# Reading a nanobody interface on an IclR-ED domain-containing protein

The target is an IclR-ED domain-containing protein from Nocardioidaceae, and the binder is a nanobody, numbered here simply by position along its chain.

Target sequence: MHSPVGRRLPAYSTALGRAILAEHPADVREALVPDAIDPITTHTVTERDAVLAIIDKAADLGYAAESDESCIGVRCFGVALPFARPAIDGLSVAVPMSRLDGAREDFIIETLLSVKARLSMEFAHSVR

Starting nanobody: QVQLVETGGGLVQPGGSLRLSCTASGFNFSSAVMTWYRQAPGKQRELVAVISSLIGEINYTDSVRGRFTISRDNTKNMVYLQMNSLKPEDTAVYYCNVFSSSSWGQGTQVTVSS

Predicted structure:
């Protein structure tokens, strides 16, 4: 589902935004997720505590993923990038679920995490 | 839950070698990006080596490149760090982890002293 030109999706309802929020302190995350969450699709998670739990899990995993929440039939993956602290940049992949299987999903996730890990080593070295 | 057990540390002379082992559980190891970190006294924990499974990527920080070798055995859920040509600045507690996890094992102490 494509939005009209200029429409913005809230960070707390996208894989990319959740991955970025996961790099922020818990009190910042809680401040940025409203009590009233407008659904983008019929599958959008709209319960605040559930969204916060998803972001907490993304912090633990190092990536976020969602299915059907921003576009029916699409699964999205996102990671935050270490160019700023706290993170403000990320990288995401959106895949039609009809073209996705477990092996391809694992490959996408590992690729995103490998990029994040390499940049984390390079960024820390550069900032020295 | 993520559980990590590090072994193989010890006291060695400069120029010596050690092989660290890590047993991991509580996650899908065969598709995980595995890491070694170290924390020297009074310093922040730093990422020193990374190994993926599916894409086959291995990376090291400059301070250990050419001296340390990370490897993994997906059939045993183990990751290893072969440390050669050890220097006093390698003295630290070494931790393995799955990348980005906030769950840590107890680590294994490596001490390099003359």
């Amino acid at each position: 589902m494509h939005s009209p030109v200029g429409r913005r999706l809230p960070a707390y309802s996208t894989a990319l935004g959740r991955a970025i929020l996961a790099e922020h302190p818990a009190d910042v995350r809680e401040a940025l997720v409203p009590d009233a969450i407008d659904p983008i699709t019929t599958h959008t998670v709209t319960e605040r505590d559930a969204v916060l739990a998803i972001i907490d899990k993304a912090a633990d995993l190092g990536y976020a993923a969602e299915s059907d929440e921003s576009c029916i039939g699409v699964r999205c993956f996102g990671v935050a990038l270490p160019f700023a602290r706290p993170a403000i940049d990320g990288l995401s992949v959106a895949v039609p679920m009809s073209r996705l299987d477990g092996a391809r999903e694992d490959f996408i996730i590992e690729t995103l995490l490998s990029v994040k890990a390499r940049l984390s080593m390079e960024f820390a070295h550069s900032v020295r | 839950q993520v559980q990590l057990v590090e072994t193989g540390g010890g006291l060695v002379q400069p120029g010596g070698s050690l092989r660290l082992s890590c047993t991991a559980s509580g996650f899908n190891f065969s598709s995980a990006v595995m890491t070694w970190y170290r924390q020297a006294p009074g310093k922040q924990r730093e990422l020193v080596a990374v190994i993926s499974s599916l894409i086959g990527e291995i990376n090291y920080t400059d301070s250990v490149r050419g001296r340390f070798t990370i490897s993994r055995d997906n059939t045993k859920n183990m990751v290893y760090l072969q440390m050669n040509s050890l220097k006093p600045e390698d003295t630290a507690v070494y931790y393995c982890n799955v990348f980005s996890s906030s769950s840590w094992g107890q680590g294994t102490q490596v001490t390099v002293s003359s």

Every structure and outcome below is computed, not measured, so real binding in the laboratory could turn out differently.

## 1. Round 1: Ser52His/Glu57Tyr/Ser102Glu

Q: The starting design is the first parent. What happens when two CDR2 residues, Ser52 and Glu57, become His and Tyr while Ser102 in CDR3 becomes Glu?

A: The variant is predicted to bind far more weakly, and the parent stays. In the parent, Ser52 rests against target Glu110, Glu57 forms a salt bridge with target Arg118, and Ser102 sits only near target Asp60. The model finds no placement for the variant that it can trust, so new contacts can't be read. One likely factor is that uncharged Tyr57 cannot replace the salt bridge, though the three edits are not separated.

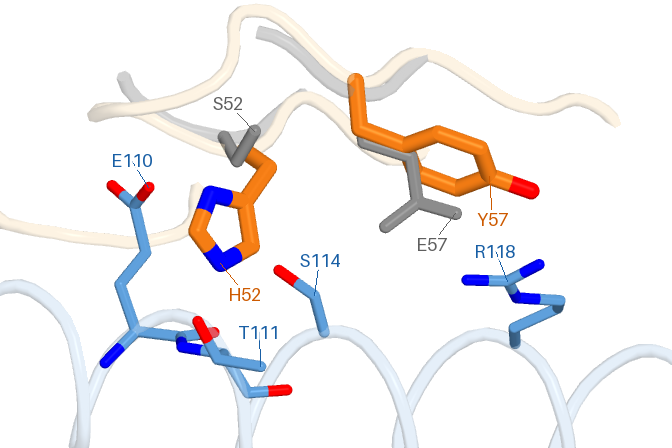
Ser52His and Glu57Tyr laid onto the parent's pose, old side chains gray and new ones orange, with target Glu110, Thr111, Ser114 and Arg118 in blue. Only one of the repeated predictions is pictured each time, with dashes for its possible hydrogen bonds; only those that persist from model to model count as bonds in the text.

## 2. Round 2: Val50Trp

Q: Val50, in CDR2, touches target Ala117 and Met121. What does a large aromatic Trp do there?

A: It scores below the parent, which is kept. Trp50 still meets Ala117 and Met121 and adds Ser114 and Arg118. Elsewhere, binder Ile55 reaches target Thr111 and binder Ser100 hydrogen-bonds to target Lys116, while binder Val33 loses Glu110. The contact list looks richer, so it does not explain the drop; perhaps Trp is simply bulkier than this spot accepts comfortably.

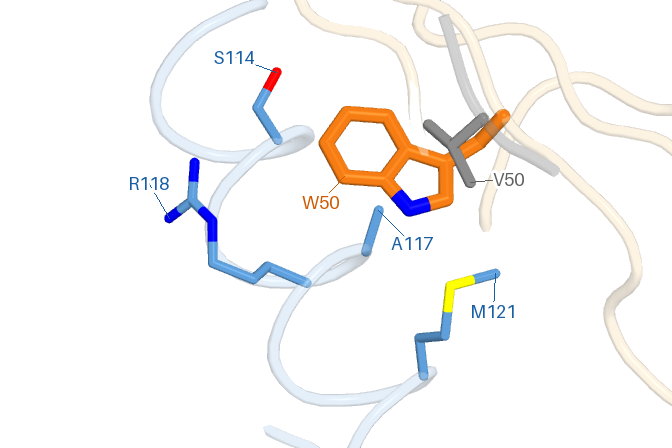
Val50Trp beside target Ser114, Ala117, Arg118 and Met121.

## 3. Round 3: Ser31Thr/Phe99Val/Ser100Arg

Q: This edit changes Ser31 in CDR1 to Thr, and the CDR3 neighbors Phe99 and Ser100 to Val and Arg. How does the trio fare?

A: Predicted affinity falls sharply, and the parent is unchanged. Before the edit, Ser31 lies on target Asp106, Phe99 covers target Leu113, Lys116 and Ala117, and Ser100 sits loosely near several residues, Lys116 among them. Afterward the model cannot settle on a reliable pose. Bringing positive Arg100 close to positive Lys116 may be part of the trouble, but the trio can't be untangled here.

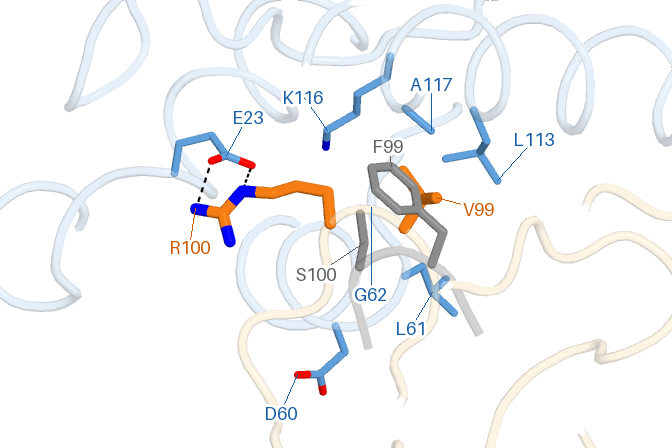
Ser100Arg and Phe99Val near target Glu23, Asp60, Leu61, Gly62, Leu113, Lys116 and Ala117.

## 4. Round 4: Ser31Gln

Q: Ser31 in CDR1 leans on target Asp106. Can the longer, still uncharged Gln do the same job?

A: The modelled interface deteriorates badly, so Ser31 remains. With Gln31 no dependable pose emerges, and the fate of the Asp106 contact is unknown. Since this is a single edit, the loss belongs to it. Size is the plausible reason: Gln is also polar, but needs more room than Ser.

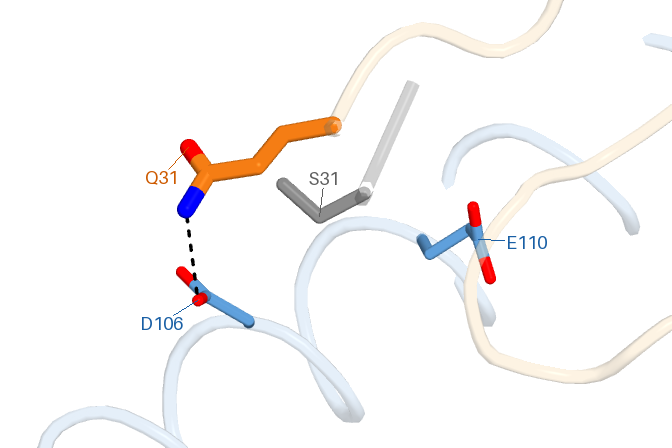
Ser31Gln beside target Asp106 and Glu110.

## 5. Round 5: Ala32Ser/Leu54Phe/Phe99Pro

Q: Now three loops change at once: Ala32 in CDR1 to Ser, Leu54 in CDR2 to Phe, and Phe99 in CDR3 to Pro. What follows?

A: This is a much poorer predicted binder, and the parent carries on. Originally Ala32 only nears target Glu110. Leu54 lies against target Asp106 and Glu110 and hydrogen-bonds to Glu110 through its own backbone, while Phe99 covers Leu113, Lys116 and Ala117. The variant's pose is too uncertain to interpret. Rigid Pro99, which also lacks Phe's aromatic ring, is a reasonable suspect, but no single edit can be blamed.

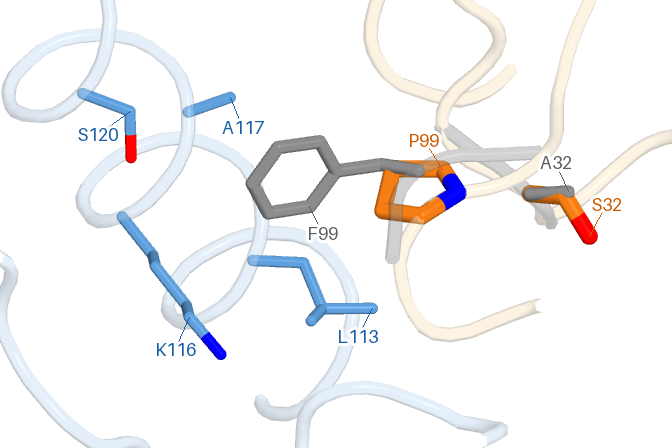
Phe99Pro and Ala32Ser laid onto the parent's pose, with target Leu113, Lys116, Ala117 and Ser120.

## 6. Round 6: Ser52Gly

Q: Ser52 in CDR2 touches target Glu110. What if its side chain is removed altogether, leaving Gly?

A: The variant scores far below the parent and is not adopted. The model gives no firm pose for it, so the effect on Glu110 can't be seen directly. Gly has no side chain to offer Glu110 and makes a loop more flexible, which may together account for the loss.

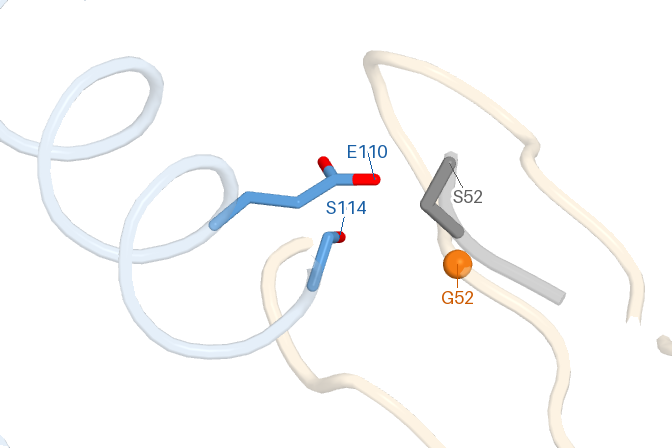
Ser52Gly beside target Glu110 and Ser114.

## 7. Round 7: Ile55Trp/Phe99Trp/Ser101Lys

Q: Two Trp residues arrive, at Ile55 in CDR2 and Phe99 in CDR3, and Ser101 in CDR3 becomes Lys. Does the extra bulk and charge help?

A: No: it is predicted to bind far more weakly, and the parent holds. Ile55 had packed on target Phe107, with a backbone hydrogen bond to Glu110; Phe99 had covered Leu113, Lys116 and Ala117; Ser101 was merely close to Asp60. No trustworthy pose replaces that arrangement. Lys101 near negative Asp60 should be compatible by charge, so the bulk of the Trp residues seems the likelier problem, though this is not isolated.

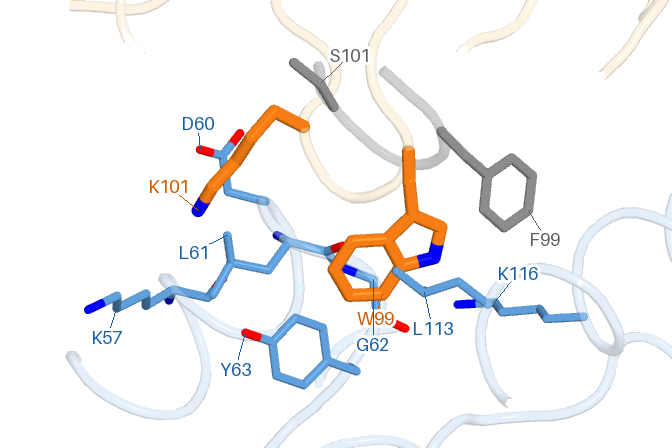
Phe99Trp and Ser101Lys laid onto the parent's pose, with target Lys57, Asp60, Leu61, Gly62, Tyr63, Leu113 and Lys116.

## 8. Round 8: Phe99Ile/Ser100Arg

Q: In CDR3, Phe99 becomes the greasy but non-aromatic Ile, and Ser100 becomes Arg. Is the pair tolerated?

A: Predicted affinity drops by a large margin, leaving the parent in place. Phe99's contacts with Leu113, Lys116 and Ala117 cannot be followed into the variant, whose pose is unreliable. As in Round 3, Arg100 would place positive charge near Lys116, a possible cause that remains tangled with the change at 99.

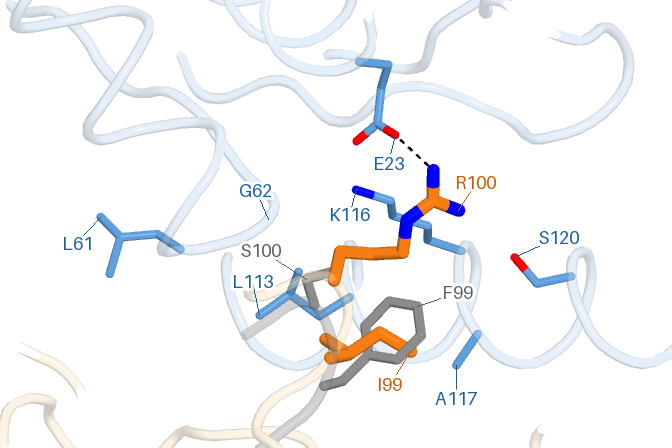
Ser100Arg and Phe99Ile near target Glu23, Leu61, Gly62, Leu113, Lys116, Ala117 and Ser120.

## 9. Round 9: Phe99Val

Q: What does Val do at position 99 in CDR3 when nothing else changes?

A: The modelled interface again becomes much worse, and Phe99 stays. Its contacts with target Leu113, Lys116 and Ala117 give way to a pose the model cannot vouch for. This time the loss is clearly due to position 99. Val offers less surface than Phe and has no polar side-chain group to compensate, which probably matters.

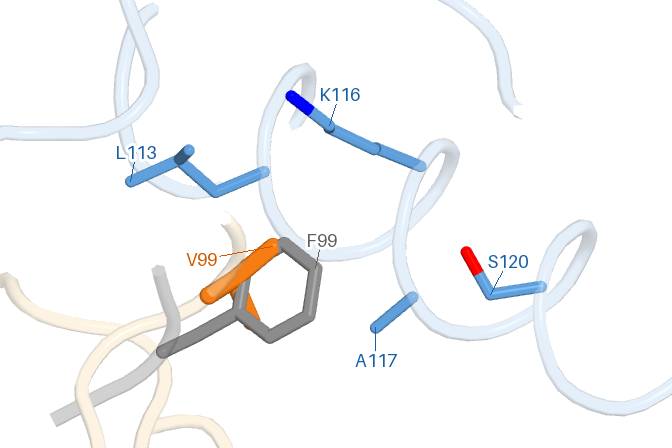
Phe99Val beside target Leu113, Lys116, Ala117 and Ser120.

## 10. Round 10: Phe27Ile/Val50Phe/Ser100Phe

Q: Phe27 in CDR1, which has no steady target contact, becomes Ile. Val50 in CDR2 and Ser100 in CDR3 both become Phe. Where does this leave the design?

A: It is a better predicted binder and becomes the new parent. Phe50 keeps Ala117 and Met121 and adds Arg118. Phe100 turns a loose approach into packing on target Gly62 and Lys116, and binder Ile55 gains Thr111. Ile27 still touches nothing steadily. The added aromatic surface is a sensible explanation, but the credit belongs to the trio.

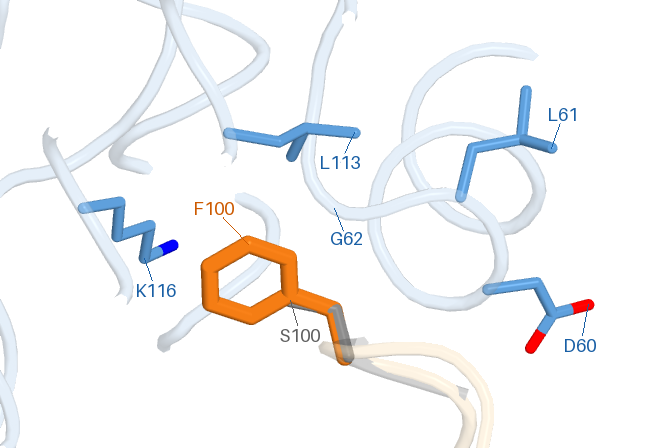
Ser100Phe near target Asp60, Leu61, Gly62, Leu113 and Lys116.

## 11. Round 11: Ser53Arg/Phe99Trp

Q: On the new parent, Ser53 in CDR2 becomes Arg and Phe99 in CDR3 becomes Trp. How do they do?

A: The pair scores far below the parent and is dropped. Arg53 keeps the backbone hydrogen bond to target Glu110. Trp99 holds Leu113 but trades Lys116 and Ala117 for Leu61 and Tyr63. Other CDR3 residues gain contacts, including hydrogen bonds to Asp60, while binder Leu54 and Ile55 both lose Phe107. Trp's larger size may push the loops into this less favorable arrangement, but the contacts alone do not account for so large a fall.

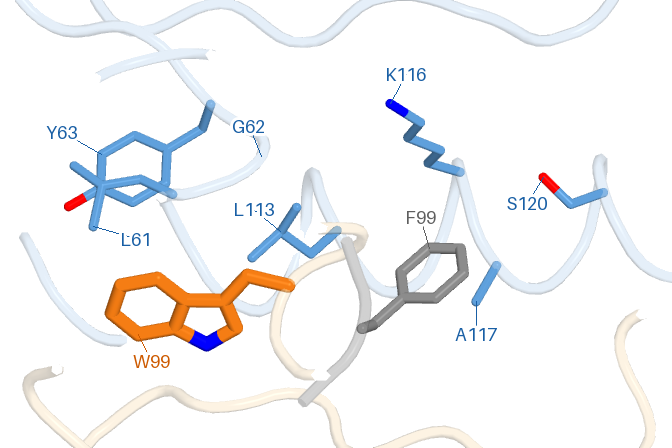
Phe99Trp near target Leu61, Gly62, Tyr63, Leu113, Lys116, Ala117 and Ser120.

## 12. Round 12: Ser52Gly

Q: The Gly edit at CDR2 position 52 returns, now on the Round 10 parent. Does the new background change the answer?

A: It is still predicted to bind more weakly, and Ser52 is retained. This time the pose is readable: Gly52 only grazes target Glu110, and Leu54 loses its packing there, while binder Gly56 gains a backbone hydrogen bond to the same residue. Losing side-chain contact around Glu110 probably outweighs that gain.

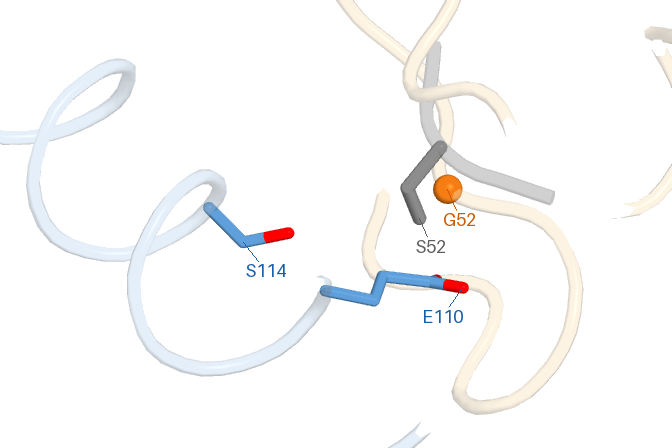
Ser52Gly beside target Glu110 and Ser114.

## 13. Round 13: Ser101Tyr

Q: Ser101 in CDR3 has no steady contact in this parent. Does a large aromatic Tyr find one?

A: The predicted outcome is about the same, so the parent is kept. Tyr101 comes near target Asp60 without settling against it. That slight approach fits the lack of change: added size seems to help little where it finds no firm partner.

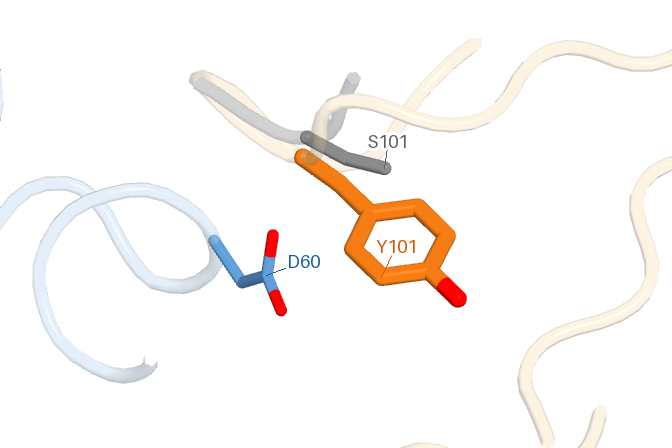
Ser101Tyr beside target Asp60.

## 14. Round 14: Ser52Gly/Phe99Asn

Q: Gly52 in CDR2 appears once more, now joined by Asn in place of Phe99 in CDR3. What does the pair do?

A: Predicted affinity rises, and this becomes the parent. Asn99 gives up Lys116 and Ala117 but keeps Leu113, adds Gly62, and hydrogen-bonds through its side chain to the backbone of Leu61. Elsewhere, binder Val2 reaches Asp60, Asn28 hydrogen-bonds to Asp106, and Leu47 meets Ser120, against lost packing by Leu54 and Phe100. Gly52 alone lowered the prediction on this same parent, so the gain appears to depend on Asn99, whose polar group can bond where Phe could not. Asn99 without Gly52 is untested.

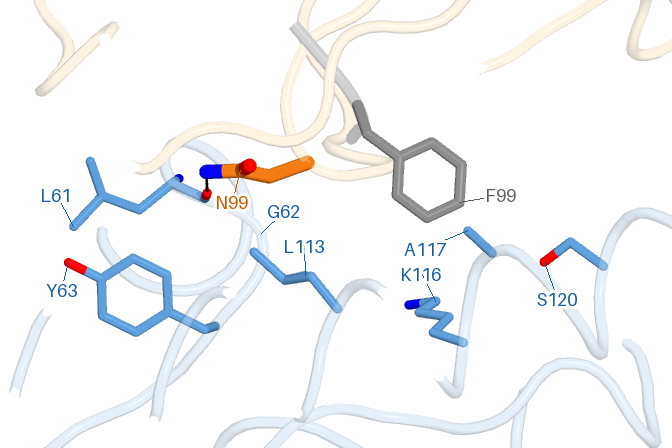
Phe99Asn near target Leu61, Gly62, Tyr63, Leu113, Lys116, Ala117 and Ser120.

## 15. Round 15: Asn28His/Val33Asp/Glu57Asp

Q: Asn28 and Val33 in CDR1 become His and Asp, and Glu57 in CDR2 is shortened to Asp. How does the interface respond?

A: It deteriorates severely in the model, and the parent survives. The pose shifts. His28 loses the hydrogen bond to target Asp106, and Asp57 swaps the Arg118 salt bridge for contacts with Glu110 and Ser114. Val33 had packed on Leu113; Asp33 instead puts negative charge close to negative Glu110, a likely source of repulsion. The three effects remain mixed.

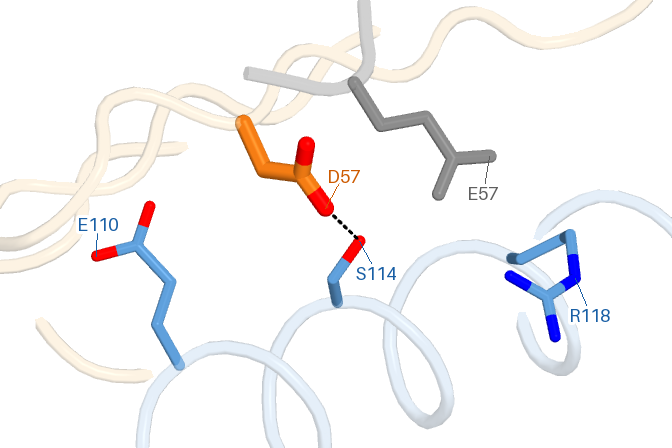
Glu57Asp near target Glu110, Ser114 and Arg118.

## 16. Round 16: Gly56Glu

Q: Gly56 in CDR2 hydrogen-bonds to target Glu110 through its backbone. What happens when it becomes negatively charged Glu?

A: The variant scores above the parent and replaces it. Glu56 itself loses that bond and makes no steady target contact. The gains lie elsewhere: a backbone hydrogen bond from binder Val2 to Asp60, Ile27 on Leu61, and Leu54 back on Glu110. The benefit may come indirectly, through a less flexible loop than Gly allows, but the contacts do not prove it.

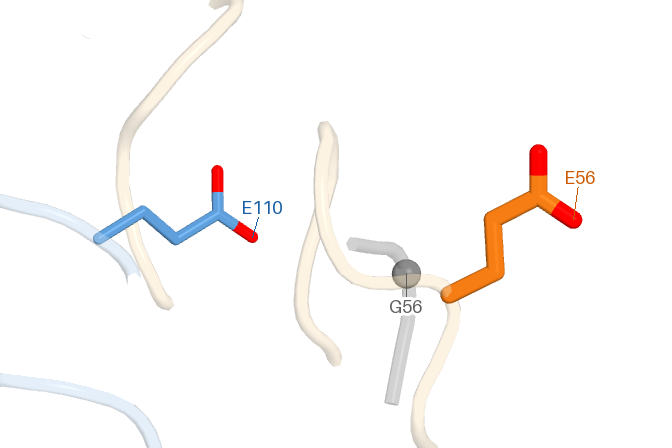
Gly56Glu beside target Glu110.

## 17. Round 17: Ser31His/Glu57Gln/Asn99Gln

Q: Three polar swaps come together: Ser31 to His in CDR1, Glu57 to Gln in CDR2, and Asn99 to Gln in CDR3. Do they preserve the interface?

A: The result is a poorer predicted binder, and the parent remains. His31 keeps its packing on target Asp106 and adds a hydrogen bond. Gln99 retains both the bond to the Leu61 backbone and the packing on Leu113. The visible loss is at 57, where uncharged Gln cannot form the salt bridge with Arg118 and also gives up Ser114. That may explain the drop, although no edit is tested alone.

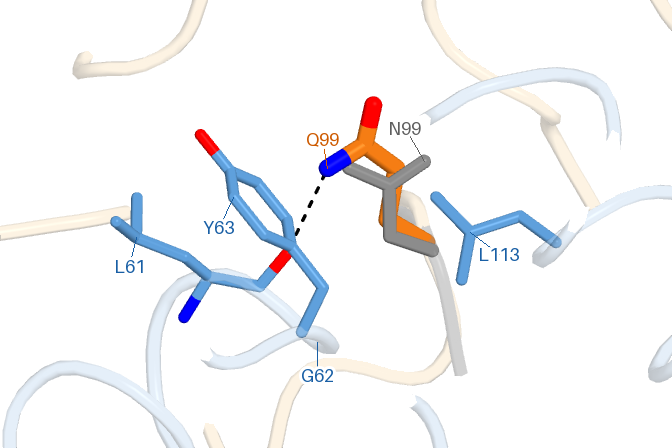
Asn99Gln near target Leu61, Gly62, Tyr63 and Leu113.

## 18. Round 18: Val33Phe/Ser103Asn

Q: Finally, Val33 in CDR1 grows to Phe and Ser103 in CDR3 becomes Asn. Is there room for both?

A: The pair is predicted to bind more weakly and is not carried forward. Phe33 keeps Leu113 and adds Glu110, Ser114 and Ala117; Asn103 keeps its bond to Asp60 and adds one to that residue's backbone. Yet Val2 and Ser101 lose hydrogen bonds to Asp60, and Ile55 loses Phe107. Phe33's bulk may disturb its surroundings, though the edits are not separated.

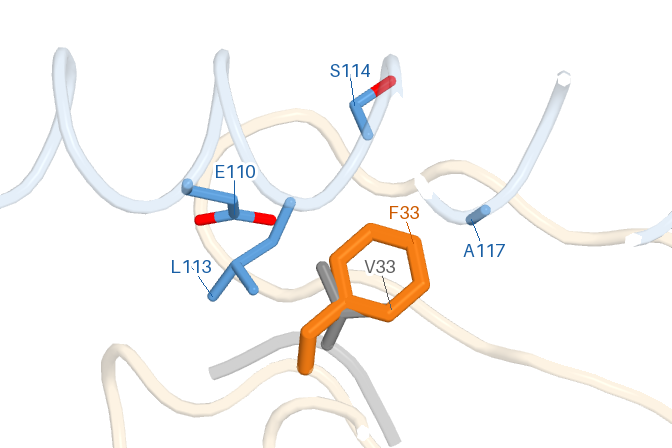
Val33Phe near target Glu110, Leu113, Ser114 and Ala117.

## The design that leads

The best prediction is the Round 16 design, which scores far above the start. It carries Phe27Ile/Val50Phe/Ser52Gly/Gly56Glu/Phe99Asn/Ser100Phe, and its modelled pose is confident.

Final nanobody: QVQLVETGGGLVQPGGSLRLSCTASGINFSSAVMTWYRQAPGKQRELVAFIGSLIEEINYTDSVRGRFTISRDNTKNMVYLQMNSLKPEDTAVYYCNVNFSSSWGQGTQVTVSS

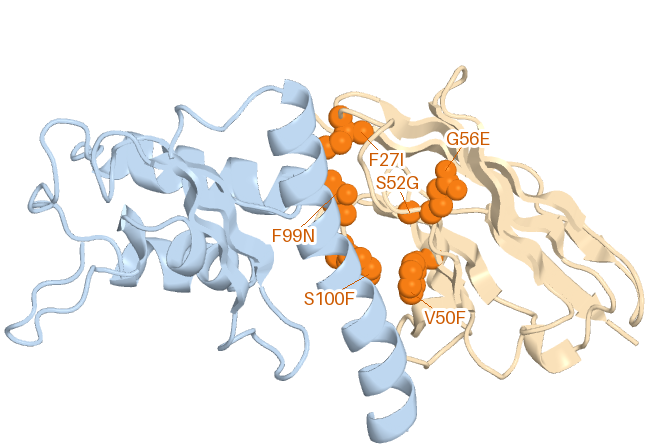
The whole final complex, target pale blue and nanobody pale orange, with side chains that differ from the start shown as orange spheres.

## What this target wants from a binder

The predictions favor a greasy CDR2 center. Phe50 covers Ala117, Arg118 and Met121, while Leu54 and Ile55 pack around Phe107 and Glu110. Trp50 alone scores lower, so more bulk is not automatically better. Glu57 suits positive Arg118, and every combination that replaces it does worse.

In CDR1, small Ser31 beside Asp106 is favored over Gln; Thr and His fail only in company. Val33 suits Leu113, while Asp and Phe there appear only in losing combinations.

In CDR3, position 99 does best with Asn, which bonds to the Leu61 backbone, though only alongside Gly52. Val99 alone does much worse. Phe100 belongs to a winning trio and packs on Lys116. Ser102 and Ser103 supply small polar contacts to Ala59 and Asp60, while position 101 tolerates Tyr without gain.

Gly52 is best treated as a partner of Asn99, since it loses ground alone. Glu56 helps on its own, for reasons the contacts leave open. The main things to avoid are negative charge facing Glu110, positive charge near Lys116, and oversized side chains in spots already filled, with the caution that most of this evidence comes from edits made together.